Researcher: The target is a phage related protein from Bartonella, with this sequence: MFINHLKIIQYITDMSKQMNQMARQARSPLLALLLDMAAKEGQSIINSAEALGDDQNSTMTHNHQSVE

The starting design is an antibody Fv: VH: EVQLVESGGGLVKPGGSLRLSCAASGFTFSNFAMHWVRQTPEKRLEWVATIGAFGAATYFPDSVKGRFTISRDNAKNSLYLQMNSLRAEDTAVYYCARDLFDVSKLVPSDDDVWGQGTTVTVSS VL: DIVMTQTPLSLSVTPGQPASISCKSSQRVEERGDVDNLNWYLQKPGQSPQLLIYYATERLSGVPDRFSGSGSGTDFTLKISRVEAEDVGVYYCMQEFIHPLTFGGGTKVEIK

Here is the predicted structure of the unmutated complex.
């Protein structure tokens, strides 16, 4: 079985963004905040793959990730 | 039968707008992210946009970001691409394509689904 | 952006003979421990692209076993063990690892 972690994170990020809108419509500000934070973390993970790609273009040889 | 059908292509002048539609049938539309992919007259394939299964996350290449928007209506099994500020280099056949990953199962689907394409020509 | 470079640009193949198509990415299309997010498509004359291989090596259901994908990291190969007339068209590789999603330039396969 092959696991595609990025596809799973993309799905979670999409769902969290949708659920954030639902929480706002339900006038649930703490729930909306938690879902917004989840969506931002998911998007950050997605963006870290792009940032790593930029490092590969400029530095050439390794795949390494600094905290961002 | 699993099917995607694009519509809304046509001839438009530079700076104009078009709205493309893609009708899905024969599968659970809300289980899949969706893509727009275009094929230039030179036969190059270019990714244009992606939308998540829930419709909240969207992604674009820099070449169309800010000019194109993607949306979906899961109740109508429909995907849309709004194209504004069109340029000659946007001339292409536009395909809608279903992402292979089935979010209900968290694995690739057994089938691949593309529409037949709709032609957009941007010319003075 | 990940640049996908396909070679050759075209192939003319005697029926029944093998064909091999190379796709090289400008950077890796996987993270450690994950799949290679590399797809192979065939576009037959007058048709939409159709997926043959995903995860670099996995044949989609219904794709004949004469098609095989290999490689990892940055170097990928599609092989057709015995080319048939129905295999004529343009083959594209595509990476699905990071945005923007990018395709190779295509390899046209013809029967001679």

How does it sit on the target?

Modeller: All structures and outcomes here are computed predictions, with nothing measured in a lab. Numbering is sequential along each chain, and HC and LC mark the binder's heavy and light chains.

In CDR-H2, the backbone of HC Ala53, Phe54, Ala56 and Ala57 hydrogen-bonds to target Asp14, while HC Tyr59 bonds to target Gln43. HC Asp99 and LC Glu96 form salt bridges with target Lys7. The LC also covers the target's N-terminal loop and the helical stretch around its Ala49 and Glu50.

Researcher: Take each round against the incumbent, the best design so far. What does HC F54V do?

Modeller: It ranks higher and becomes the incumbent. HC Phe54 lies against target Tyr11, Asp14, Met15 and Gln18. Valine keeps the backbone bond and all that packing except with Tyr11, which HC Leu106 also leaves. A compact side chain may fit this helix face more comfortably.

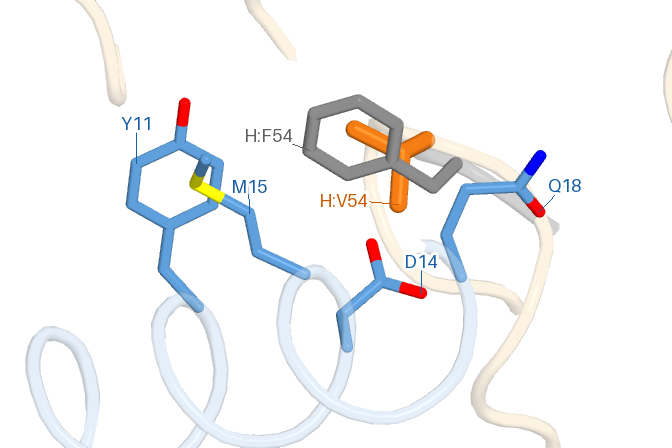
HC F54V beside target Tyr11, Asp14, Met15 and Gln18, with the old side chain gray, the new one orange and target residues blue. Each close-up shows one of several predicted models, with close polar atoms joined by dashes; the text counts only contacts that most of the models share.

Researcher: What about LC F97L, in CDR-L3?

Modeller: It is predicted to be tolerated, and the incumbent stays. Phenylalanine only grazes target Leu6 and Ala49, and leucine grazes Leu6. Exchanging hydrophobic groups in so marginal a contact seems to matter little.

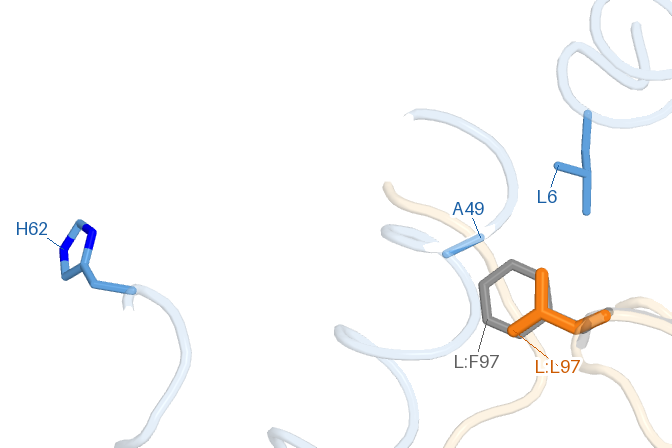
LC F97L with target Leu6, Ala49 and His62.

Researcher: And LC E58R/H99F?

Modeller: The pair ranks far lower. In the incumbent, LC Glu58 rests against target Phe2 and LC His99 hydrogen-bonds to target Glu50. The variant cannot be placed reliably, so its contacts are unknown. Phenylalanine cannot make that hydrogen bond, but the charge reversal could also be responsible.

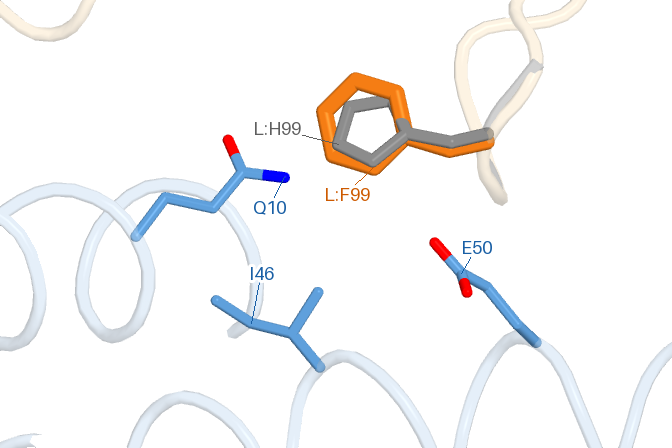
LC H99F, overlaid on the earlier design's pose, with target Gln10, Ile46 and Glu50.

Researcher: How does LC I98V fare?

Modeller: It ranks about level and is not kept. Isoleucine touches target Ala49 and Glu50, while the shorter valine reaches only Glu50. LC Phe97 meanwhile settles against target Leu6, perhaps compensating.

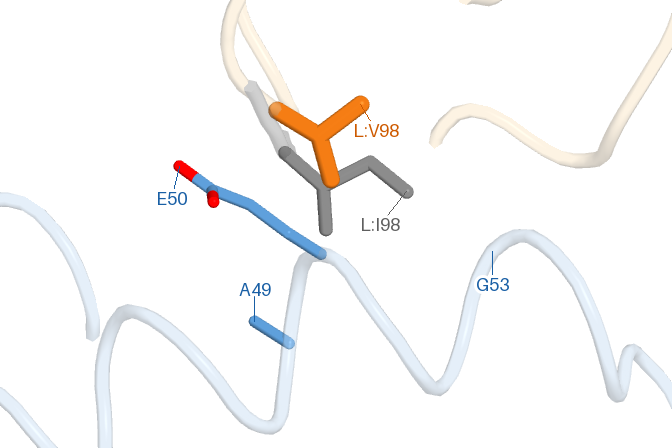
LC I98V near target Ala49, Glu50 and Gly53.

Researcher: What happens with LC R28Y/I98R?

Modeller: This is predicted to be advantageous, and both replacements carry forward. LC Arg28 contacts target Gln56, including through a backbone hydrogen bond, whereas tyrosine finds no lasting partner. At LC 98, arginine gives up target Ala49 but lies against Glu50, where its positive charge may suit the acid. HC Tyr59 also gains packing with target Gln43. Neither replacement can take the credit alone.

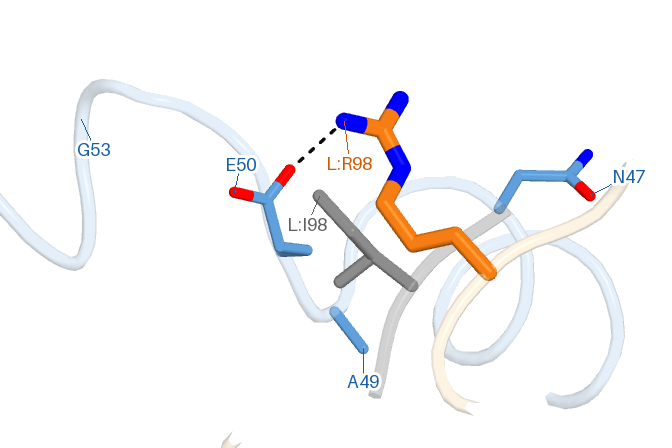
LC I98R with target Asn47, Ala49, Glu50 and Gly53.

Researcher: What does HC A53L do in CDR-H2?

Modeller: It is predicted to be very damaging. HC Ala53 bonds through its backbone to target Asp14, and the leucine variant has no dependable pose. One inference is that a larger side chain cannot fit where the loop approaches the helix so closely.

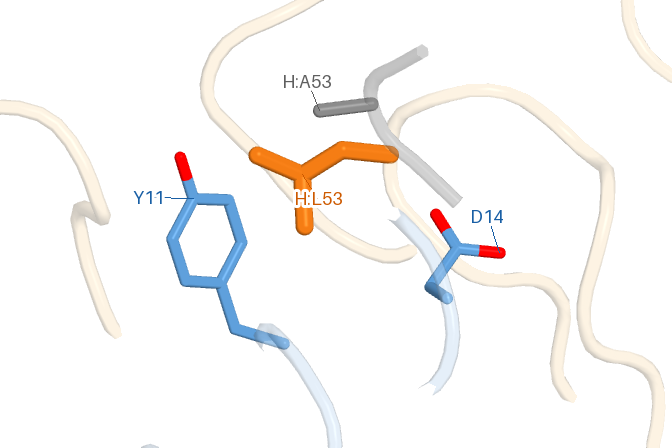
HC A53L beside target Tyr11 and Asp14.

Researcher: And HC A57Q with LC N37Y?

Modeller: Together they are expected to hurt badly. HC Gln57 retains alanine's contacts with target Asp14 and adds hydrogen bonds to target Lys17 and Gln43. LC Tyr37 trades asparagine's hydrogen bond to target Asn4 for packing. The pose shifts, however, separating HC Tyr59 from target Gln43 and HC Val107 from target Met1. Those losses may outweigh the new bonds, and either replacement could be the cause.

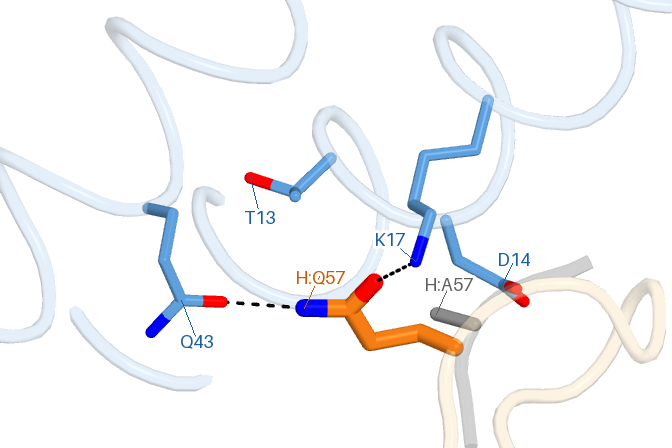
HC A57Q among target Thr13, Asp14, Lys17 and Gln43.

Researcher: How about HC V103L, in CDR-H3?

Modeller: It ranks lower. Both side chains lean on target Tyr11, but the pose moves with leucine. Its extra length may nudge the binder, though the contacts show no clear cause.

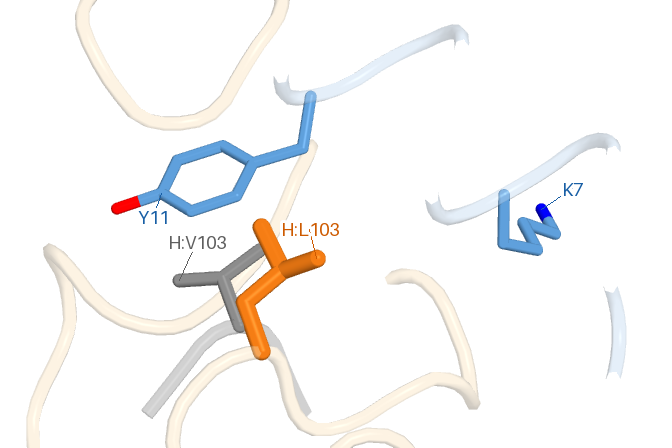
HC V103L with target Lys7 and Tyr11.

Researcher: What is the prediction for HC A53K?

Modeller: It is predicted to destabilize the complex greatly. Alanine's backbone engages target Asp14, while lysine yields no trustworthy placement. A positive charge might seem suited to that acid, but the similar result with leucine points to size as the problem.

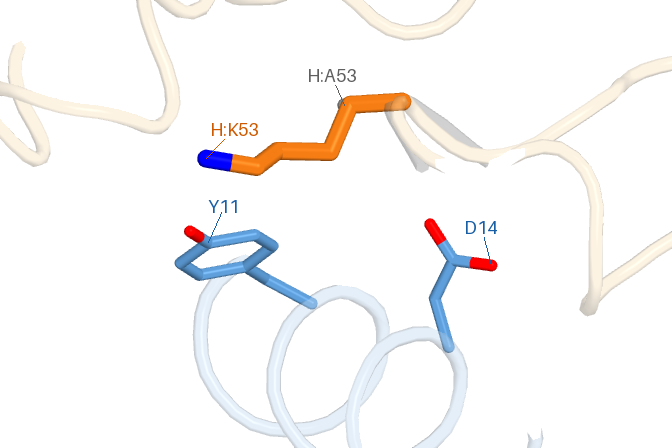
HC A53K, overlaid on the earlier design's pose, with target Tyr11 and Asp14.

Researcher: And LC N37L, in CDR-L1?

Modeller: That is predicted to be harmless, leaving the incumbent in place. The hydrogen bond to target Asn4 disappears, and in a shifted pose leucine merely brushes target Asn4 and Leu6. That bond therefore looks dispensable.

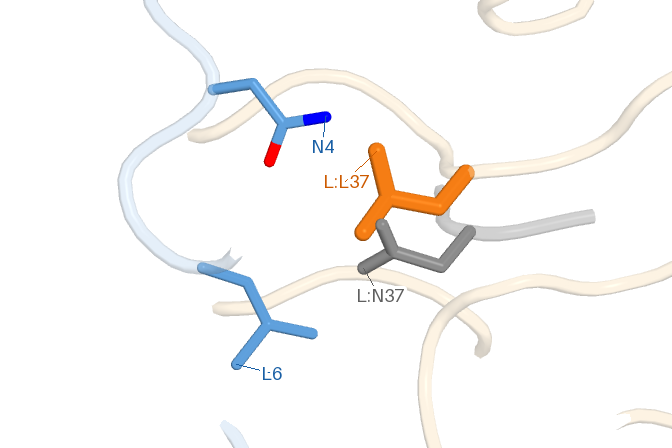
LC N37L near target Asn4 and Leu6.

Researcher: What comes of HC V54P with LC Y28R?

Modeller: The combination ranks much lower. Proline still packs against the target helix, but lacks the amide hydrogen needed for valine's backbone bond to target Asp14. As the pose shifts, HC Ala53 also loses Asp14 and HC Tyr59 loses target Gln43. LC Arg28 skims target Gly53 and Asp54, where tyrosine has no steady contact. Chemistry casts suspicion on proline, although this round does not isolate it.

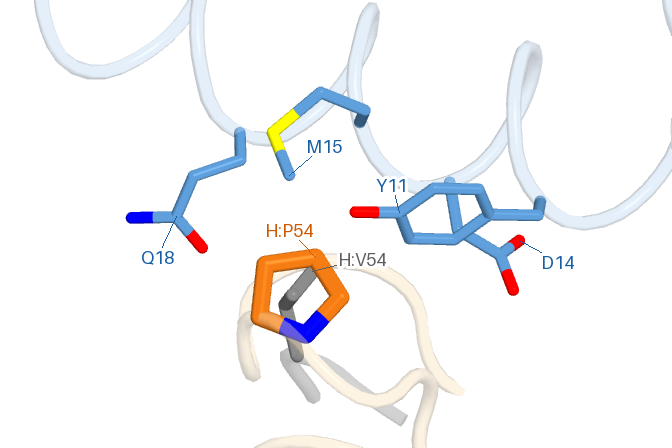
HC V54P with target Tyr11, Asp14, Met15 and Gln18.

Researcher: How does LC F97N fare?

Modeller: It is expected to help, and it joins the incumbent. Phenylalanine here rests on target Ala49, while asparagine only grazes Leu6 and Ala49. The pose adjusts so that LC Arg32 bonds to the backbone of target Ile45 and packs against Ala49, and HC Phe101 reaches target Ile8. The benefit seems indirect, with a smaller, polar residue letting others approach.

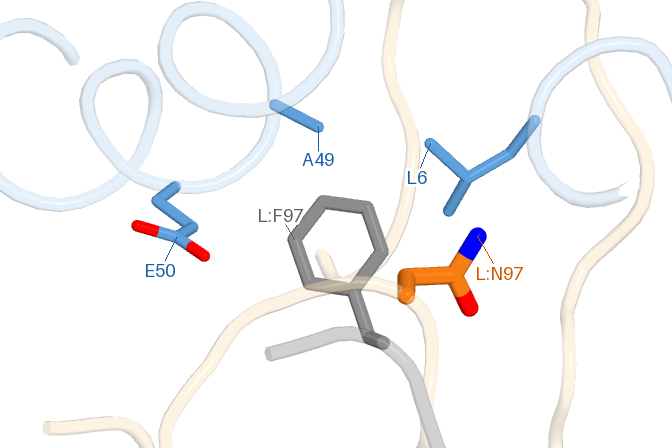
LC F97N beside target Leu6, Ala49 and Glu50.

Researcher: What about HC G52R/A53H?

Modeller: It is predicted to be severely harmful. HC Gly52 hardly meets target Asp14, whereas arginine forms a salt bridge with it and contacts target Gln10. HC His53 lies against target Tyr11, without alanine's backbone bond. In the altered pose, HC Val54 and Ala56 lose their bonds to Asp14 too. A salt bridge apparently cannot substitute for that backbone arrangement.

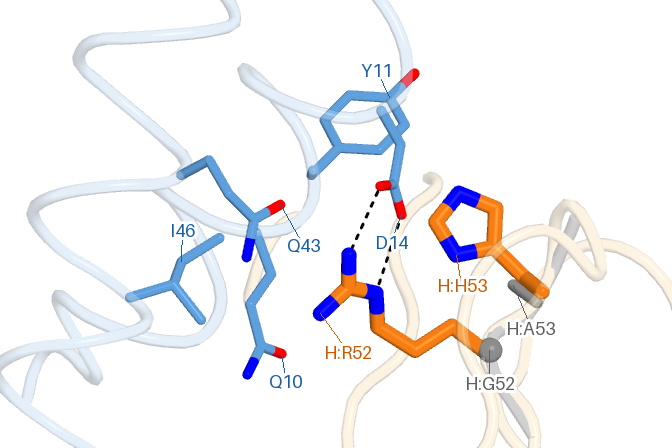
HC G52R/A53H, with the old binder overlaid on the new pose, near target Gln10, Tyr11, Asp14, Gln43 and Ile46.

Researcher: And HC G55K?

Modeller: It ranks far below the incumbent. Glycine makes only glancing contact with target Asp14, and the lysine variant's pose is too uncertain to interpret. The loop may need glycine's tiny size or backbone freedom to curl around the aspartate.

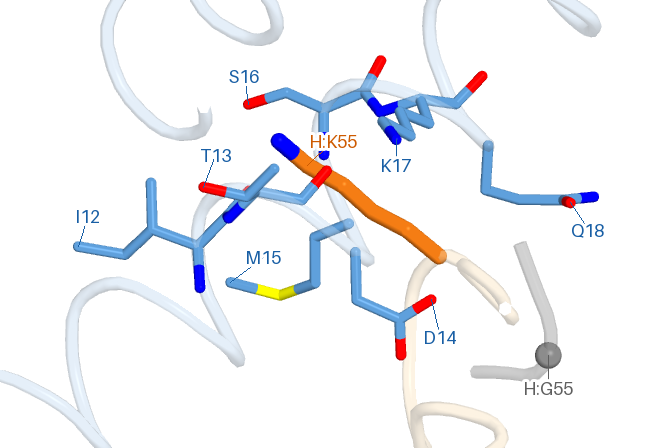
HC G55K, overlaid on the earlier design's pose, with target residues Ile12 through Gln18.

Researcher: What does LC N97W do?

Modeller: It is predicted to destabilize the complex. Tryptophan packs against target Leu6, which asparagine only brushes, but LC Arg32 loses target Ile45 and Ala49, and HC Phe101 loses target Ile8. These are the contacts that arrive with asparagine, supporting the idea that bulk here obstructs them.

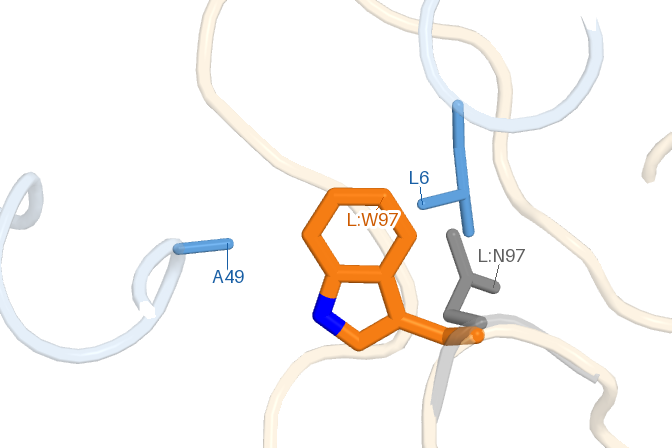
LC N97W, with the old binder overlaid on the new pose, beside target Leu6 and Ala49.

Researcher: How about LC R98V?

Modeller: This replacement is expected to hurt. Arginine now bonds to the backbone of target Ala49 and lies along Ala49 and Glu50, while valine keeps only the Ala49 packing. Other contacts go too, including LC Asp34's bond to the backbone of target His5. Since valine and isoleucine rank alike in an earlier background, arginine's reach and polar tip plausibly offer something both lack.

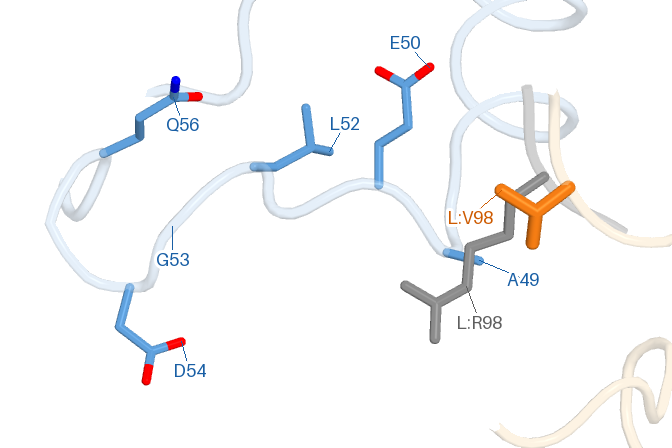
LC R98V with target Ala49, Glu50, Leu52, Gly53, Asp54 and Gln56.

Researcher: And HC Y59V?

Modeller: It ranks much lower. Tyrosine both packs against target Gln43 and hydrogen-bonds to it, whereas valine just skims target Asn47. The pose moves, and LC Arg32 loses its bond to target Ile45. Valine probably lacks the length and hydroxyl this site calls for.

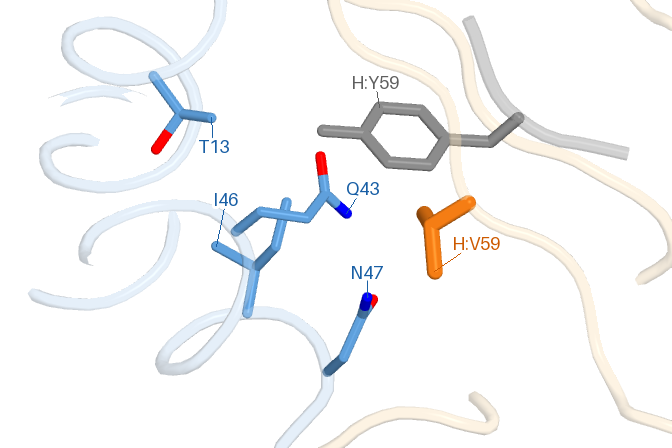
HC Y59V near target Thr13, Gln43, Ile46 and Asn47.

Researcher: Which design is best overall?

Modeller: The one carrying HC F54V and LC R28Y/F97N/I98R. It ranks far higher than the start and has a confidently predicted interface. Its sequence is: VH: EVQLVESGGGLVKPGGSLRLSCAASGFTFSNFAMHWVRQTPEKRLEWVATIGAVGAATYFPDSVKGRFTISRDNAKNSLYLQMNSLRAEDTAVYYCARDLFDVSKLVPSDDDVWGQGTTVTVSS VL: DIVMTQTPLSLSVTPGQPASISCKSSQYVEERGDVDNLNWYLQKPGQSPQLLIYYATERLSGVPDRFSGSGSGTDFTLKISRVEAEDVGVYYCMQENRHPLTFGGGTKVEIK

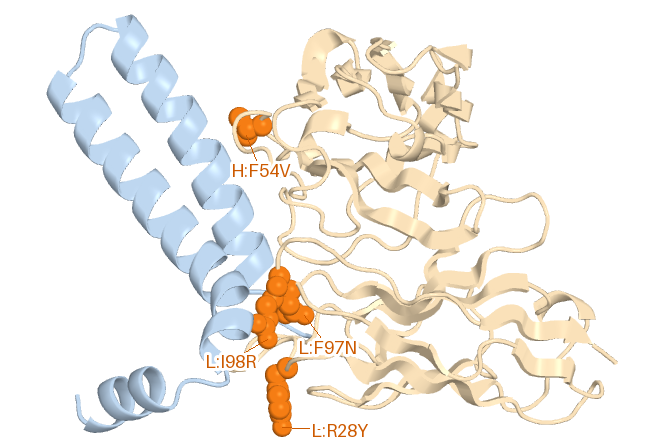
The whole final complex, with the target pale blue, the binder pale orange and side chains that differ from the start as orange spheres.

Researcher: What does this target want from a binder?

Modeller: The predictions favor a compact CDR-H2 whose backbone cradles target Asp14, with alanine at HC 53, valine over phenylalanine at HC 54 and glycine at HC 55. They also favor tyrosine at HC 59 for target Gln43, and valine over leucine at HC 103 for target Tyr11. The salt bridges from HC Asp99 and LC Glu96 to target Lys7 are present in both the starting and final models, though no round tests them.

Around target Ala49 and Glu50, the preference is for a small polar residue at LC 97 beside a long, positive one at LC 98. LC 37 appears more forgiving, accepting leucine. The predictions argue against bulk at HC 53, HC 55 or LC 97, against shortening HC 59 and, less certainly, against proline at HC 54. New side-chain contacts are not expected to pay when they displace the hold on target Asp14 or Gln43.